The binder covers a patch of β-sheet and adjoining loops, where aromatic and aliphatic side chains lie among acidic ones, on an ACT domain-containing protein from Nautiliaceae. The sequence used may represent just one domain of that protein.

Target sequence: MKQISVFLERKKGRLKEITQSLAKEGVNIKAITLVESSEFGILRMLTEDIAKACEAIEKNGFSLTLSDILVVEVDDEIGAFNKIVSVLSENDIDINYCYTVNSDKKGAFAFKVSDLNRAKNLLKGFRVY

Starting minibinder, 65 residues: ELENIQLFPLYKKPKKRFVIELDENGKTKYYSADKDGKIYKDIYGKPPSKKTLKVLKKFIKEELQ

All structures and outcomes here reflect how a structure prediction model sees the interface, and none comes from a laboratory measurement. Each variant mutates the binder in the baseline, meaning the best design so far, and is compared with it.

Variant 1 combines two loop mutations, Y11N and I43S. Binder Y11 rests against target E9, and binder I43 against target V35, F40 and I42. The pair is predicted to be harmless, with no clear gain, and the baseline stays. N11 forms a hydrogen bond to target E9, whereas S43 only grazes target S37 and F40. Binder K12 also gains a hydrogen bond to the backbone of target N60. The new polar contacts may offset the lost hydrophobic packing.

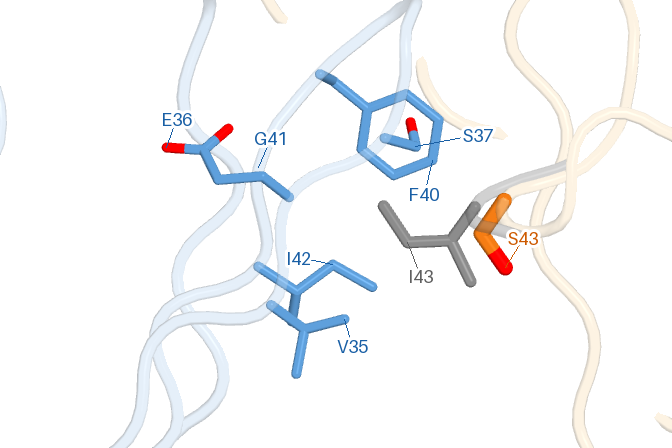
Binder I43S near target V35, F40 and I42, with the old side chain in gray, the new one in orange and target residues in blue. Only one of the repeated predictions is pictured each time, with dashes for its possible hydrogen bonds; only those that persist from model to model count as bonds in the text.

Variant 2 makes Y40K, replacing a loop tyrosine that lies against target E39. Predicted affinity falls sharply, and the mutation is discarded. The model no longer places the binder with confidence, so there are no new contacts to interpret. A lysine might seem a natural partner for glutamate, but here its charge apparently cannot replace the packing or loop support that the ring supplies.

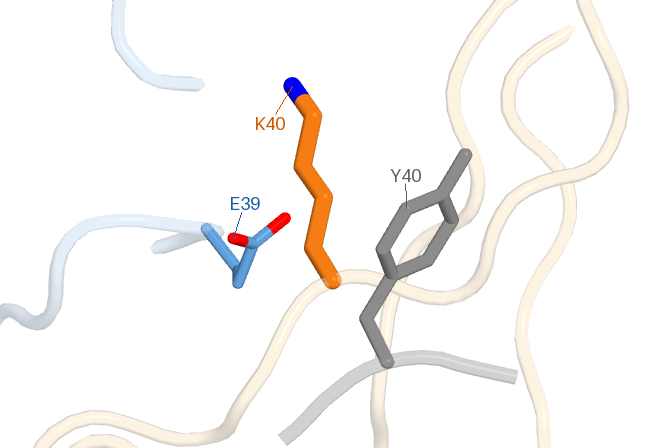
Binder Y40K beside target E39.

Variant 3 carries F8I, V19R, I43K and Y44F. Binder F8, in the first strand, contacts target F7, S63 and T65, and binder V19, in the second, meets target F7 and F40. Binder I43 sits on target V35, F40 and I42, while binder Y44 brushes target V35. The set is predicted to be very harmful and is dropped. No reliable binding mode emerges. Pushing two positive charges into hydrophobic contacts is a plausible cause, although no single mutation can be blamed.

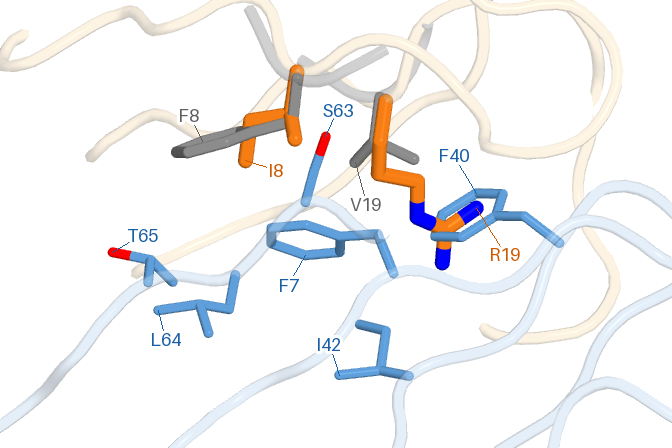
Binder F8I and V19R with target F7, F40, S63 and T65.

Variant 4, Y40G, removes the side chain that leans on target E39. Predicted affinity falls steeply, so the starting design remains the baseline. The binder's position becomes uncertain. Glycine gives up the ring's contact and adds backbone freedom, which the loop seems to tolerate poorly in this sequence background.

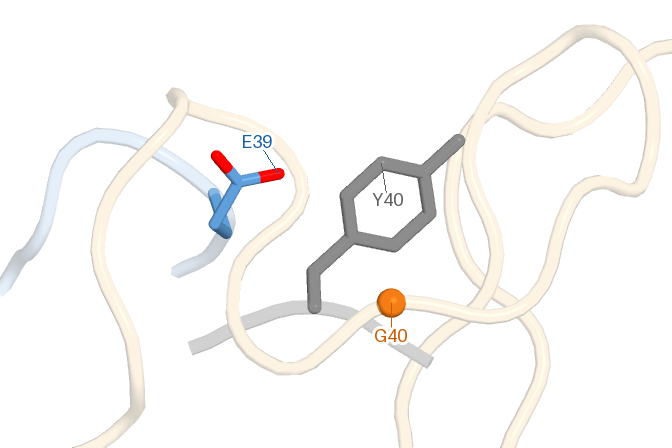
Binder Y40G next to target E39.

Variant 5 introduces F8D, Y30F, K41I and I43F. Binder F8 covers target F7, S63 and T65, and binder Y30, in the third strand, touches target F7, F40 and I42. In the following binder loop, K41 skims target E39 and F40, and I43 contacts target V35, F40 and I42. Together the mutations are predicted to be strongly harmful, and none is kept. The model cannot settle on a complex. Aspartate may be a poor neighbor for target F7, and phenylalanine may crowd the isoleucine's site, but these effects are not separated.

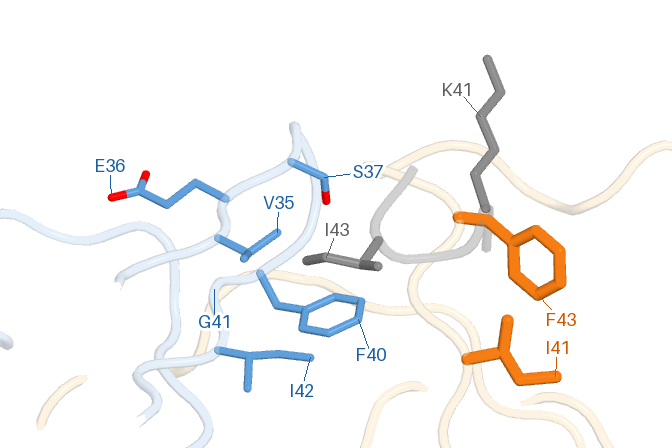
Binder I43F and K41I near target V35, S37, F40 and I42.

Variant 6 pairs Y11F, at the contact with target E9, with I43P, at the contact with target V35, F40 and I42. A large fall in predicted affinity rules it out. There is no dependable structure to inspect. Because variant 1 tolerates changes at both positions, the particular replacements probably matter: proline restricts the loop backbone, and phenylalanine offers glutamate no side-chain hydrogen bond donor.

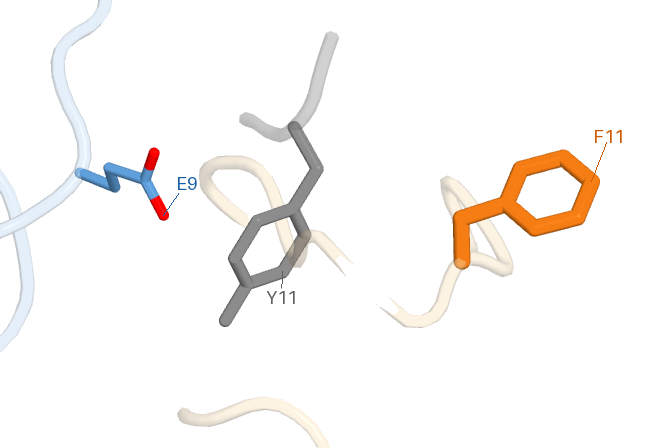
Binder Y11F beside target E9.

Variant 7 makes L10V and S32F. Binder loop residue L10 nestles among target F7, L8, E9 and F40, and binder S32, in the third strand, also touches target F40. Predicted affinity falls far below the baseline, and both mutations are set aside. The docking is now uncertain. The shorter valine may underfill the leucine's site, or the phenyl ring may be too large for the serine's place.

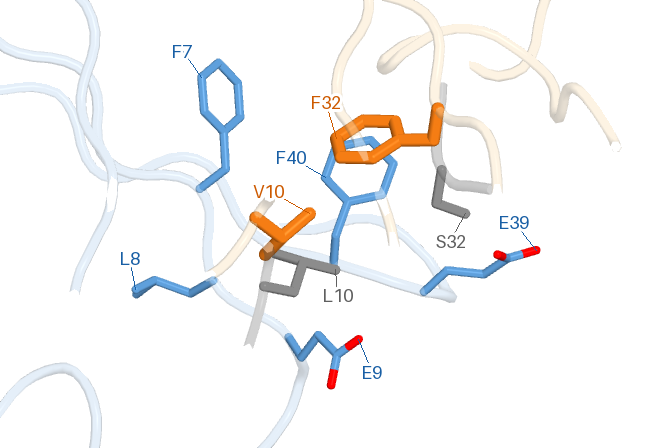
Binder L10V and S32F with target F7, L8, E9, E39 and F40.

Variant 8 is Y30H alone, at the third-strand position facing target F7, F40 and I42. It is predicted to be helpful and becomes the baseline. H30 touches the same target residues, so the contacts do not explain the gain. A smaller ring that is still flat and aromatic may simply fit more comfortably.

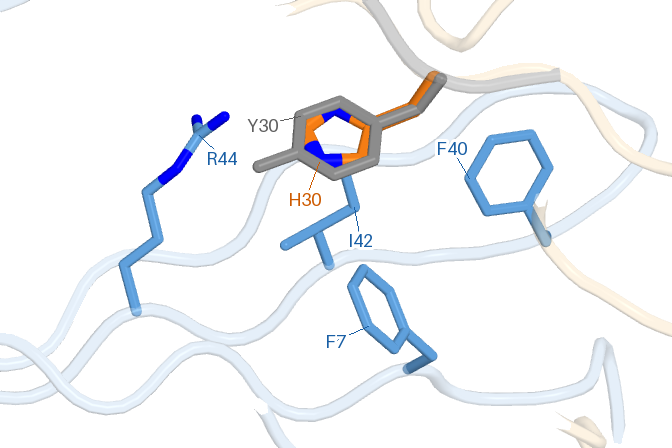
Binder Y30H with target F7, F40, I42 and R44.

Variant 9, K27R, changes a third-strand lysine that forms a salt bridge with target D94. Predicted affinity rises, and K27R joins Y30H in the baseline. R27 keeps the salt bridge, lies against target D94 and N96, and donates a hydrogen bond to the backbone of target I95. The broad guanidinium group, with its several donors, probably lets arginine engage the carboxylate and the backbone at once.

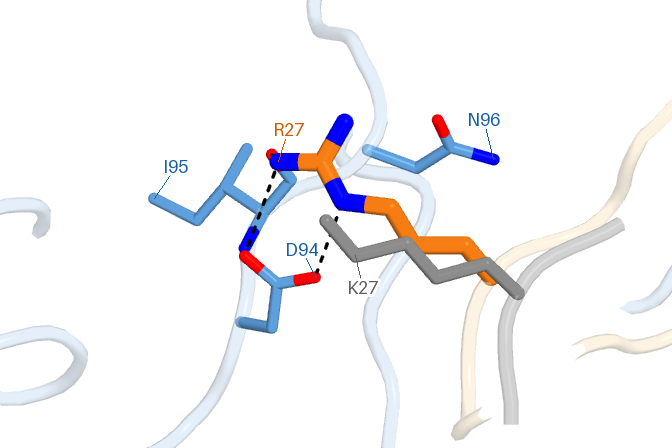
Binder K27R with target D94, I95 and N96.

Variant 10 combines L10M, T28H, H30I and Y31E. Binder L10 contacts target F7, L8, E9 and F40. Along the binder's third strand, T28 makes a backbone hydrogen bond to target N96, H30 meets target F7, F40 and I42, and Y31 just reaches target F40. The combination is predicted to be very harmful and is rejected. The model finds no convincing placement. Altering two residues that share target F7 and F40 may spoil the central packing, though the other strand mutations could also contribute.

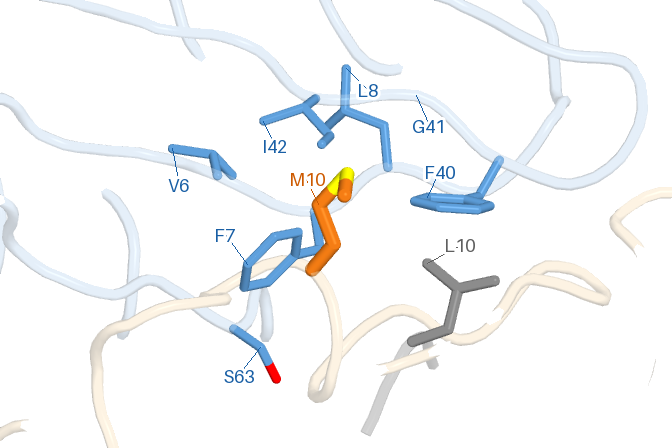
Binder L10M among target F7, L8, F40 and I42.

Variant 11 makes Y40E, where the baseline's tyrosine now only grazes target E39. Predicted affinity falls, and the tyrosine stays. Binder E40 has a similarly faint contact, so the contacts offer little explanation. An acid near this acidic target loop may be unfavorable, or losing the ring may change the shape of the binder's loop.

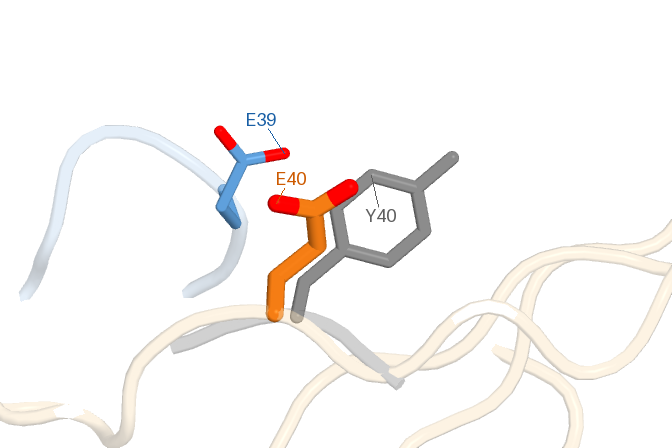
Binder Y40E beside target E39.

Variant 12, S32A, removes the hydroxyl from the serine that touches target F40. It is predicted to be harmless but no better, and is not adopted. A32 contacts target E39 as well as F40. The hydroxyl appears dispensable, with a methyl group filling the space about as well.

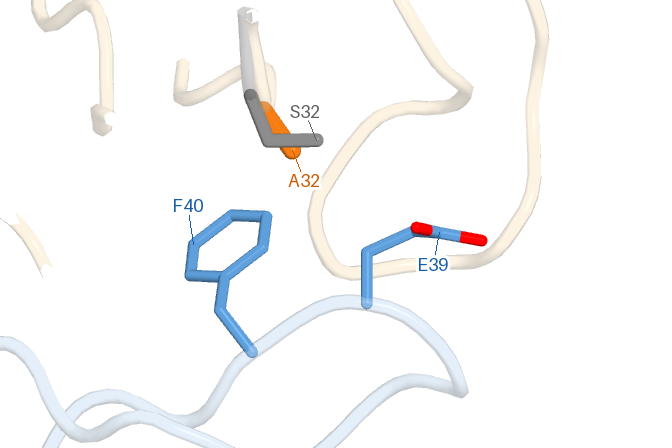
Binder S32A with target E39 and F40.

Variant 13 makes K15R at a loop position with no lasting target contact. Predicted affinity is essentially unchanged, and the baseline stands. R15 also finds no steady partner, which probably explains why exchanging one positive residue for another matters so little here.

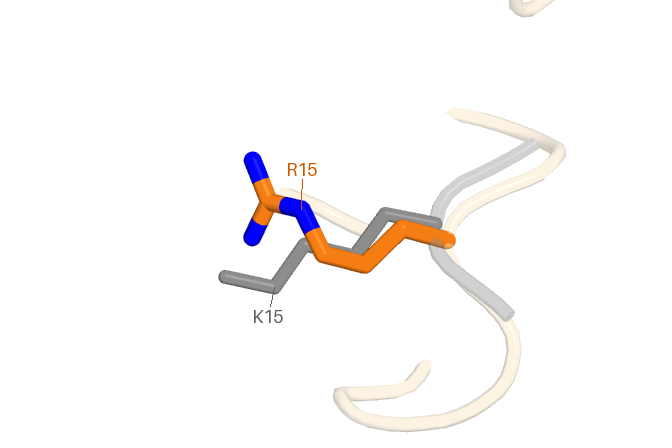
Binder K15R, with no target residue near enough to be drawn.

Variant 14, S32D, puts an acid in place of the serine against target F40. Predicted affinity holds roughly steady, and the serine is retained. D32 preserves that contact but brings its charge close to target E39. Elsewhere, binder K12 gains a salt bridge with target E17, a hydrogen bond to the backbone of target N60, and contact with target F62. These additions may balance the repulsion.

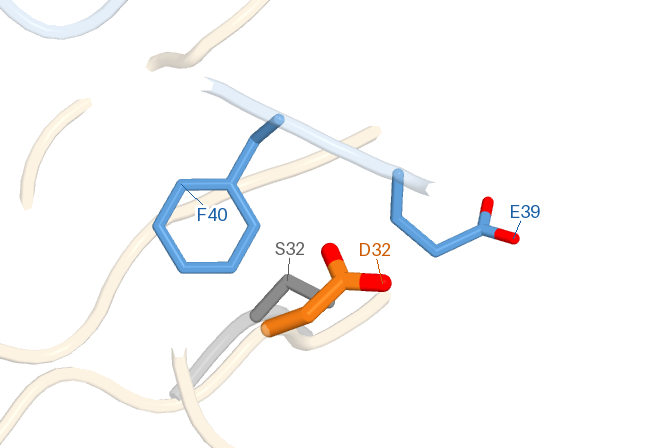
Binder S32D with target E39 and F40.

Variant 15 carries L10R, R27L, T28F and Y31W. Binder L10 sits among target F7, L8, E9 and F40, and binder R27 engages target D94, I95 and N96. Binder T28 has a backbone hydrogen bond to target N96, and binder Y31 brushes target F40. Predicted affinity falls greatly, and the set is discarded. No trustworthy complex results. Placing a charge in a largely hydrophobic site while deleting a salt bridge is a likely cause, although the two bulky aromatics may add to the damage.

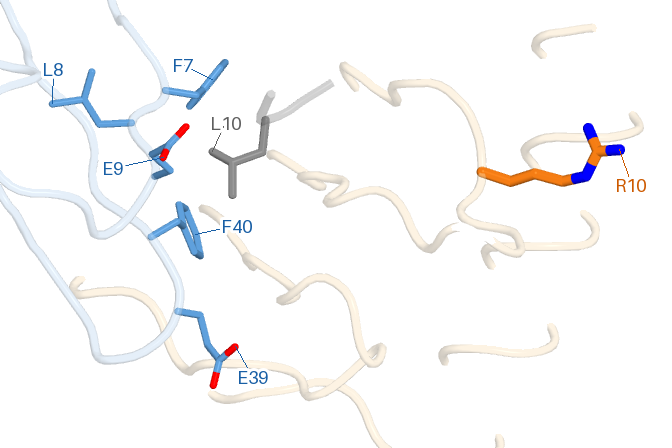
Binder L10R with target F7, L8, E9, E39 and F40.

Variant 16 brings together Y11N, S32A, Y40G and D42N. Binder S32 rests on target F40. The three binder loop residues make only glancing contacts: Y11 with target E9, Y40 with target E39, and D42 with target S37 and F40. The set is predicted to be helpful, and all four mutations enter the baseline. Those loop contacts remain faint, A32 touches target E39 and F40, and binder K41 gains a backbone hydrogen bond to target E39. Glycine's flexibility and the loss of a negative charge may let the binder loop settle against the acidic target loop. No mutation can be credited individually, and the contrast with variant 4 suggests that the effect of Y40G depends on the surrounding sequence.

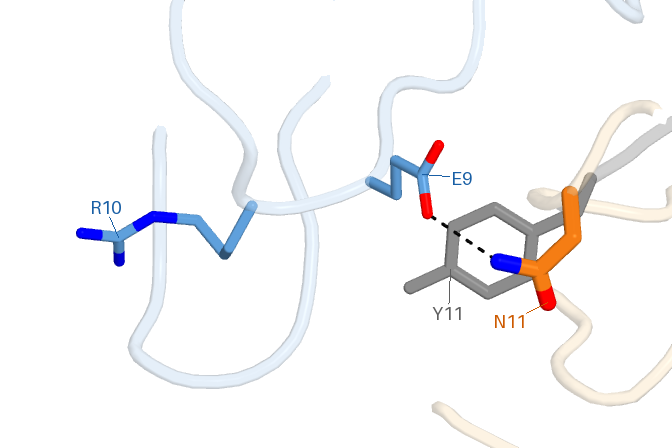
Binder Y11N with target E9 and R10.

Variant 17 makes Q6K in the first strand and P14E in a loop, neither position having a steady target contact. Predicted affinity rises, and both are kept. K6 still has no regular partner, and binder E14 lies near the like charge of target E9, so neither side chain's contacts explain the gain. Binder K12, however, gains a salt bridge with target E58, a hydrogen bond between its backbone and that of target G61, and contact with target S63. Removing the proline may allow the loop to reposition K12, though the two mutations are not tested apart.

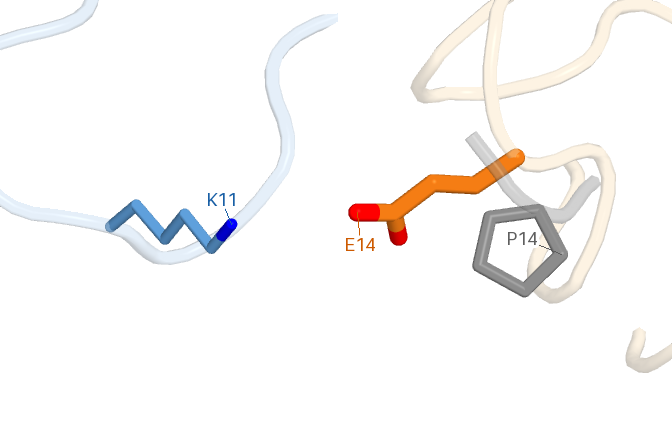
Binder P14E near target K11.

The best design overall is variant 17, whose predicted affinity is far above that of the start and whose interface is modelled with confidence. It carries Q6K, Y11N, P14E, K27R, Y30H, S32A, Y40G and D42N.

Final sequence: ELENIKLFPLNKKEKKRFVIELDENGRTKHYAADKDGKIGKNIYGKPPSKKTLKVLKKFIKEELQ

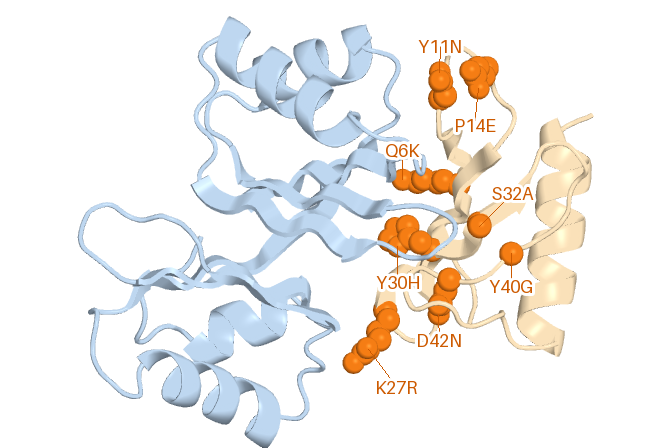
The final complex, with the target in pale blue, the binder in pale orange and side chains that differ from the start as orange spheres.

The predictions favor a binder that covers target F7, F40 and I42 with closely fitting, mostly nonpolar side chains: an aromatic at binder position 8, aliphatic residues at 10, 19 and 43, histidine in preference to tyrosine at 30, and a small residue at 32. The evidence for 8, 10, 19 and 43 comes only from contacts and combined mutations, and serine at 43 is tolerated alongside Y11N.

Around this center, the predictions favor polar anchors. Binder R27 engages target D94 and the backbone of I95, and binder K12 engages target E58 and the backbone of G61. Hydrogen bonds also link binder N11 to target E9, and the backbone at binder P9 and K41 to target S63 and E39, respectively. The combined variants argue against charges at the hydrophobic binder positions, a bulky ring at 32 and proline at 43. Replacing binder Y40 on its own is disfavored in every case tried, and glycine there is accepted only with accompanying mutations.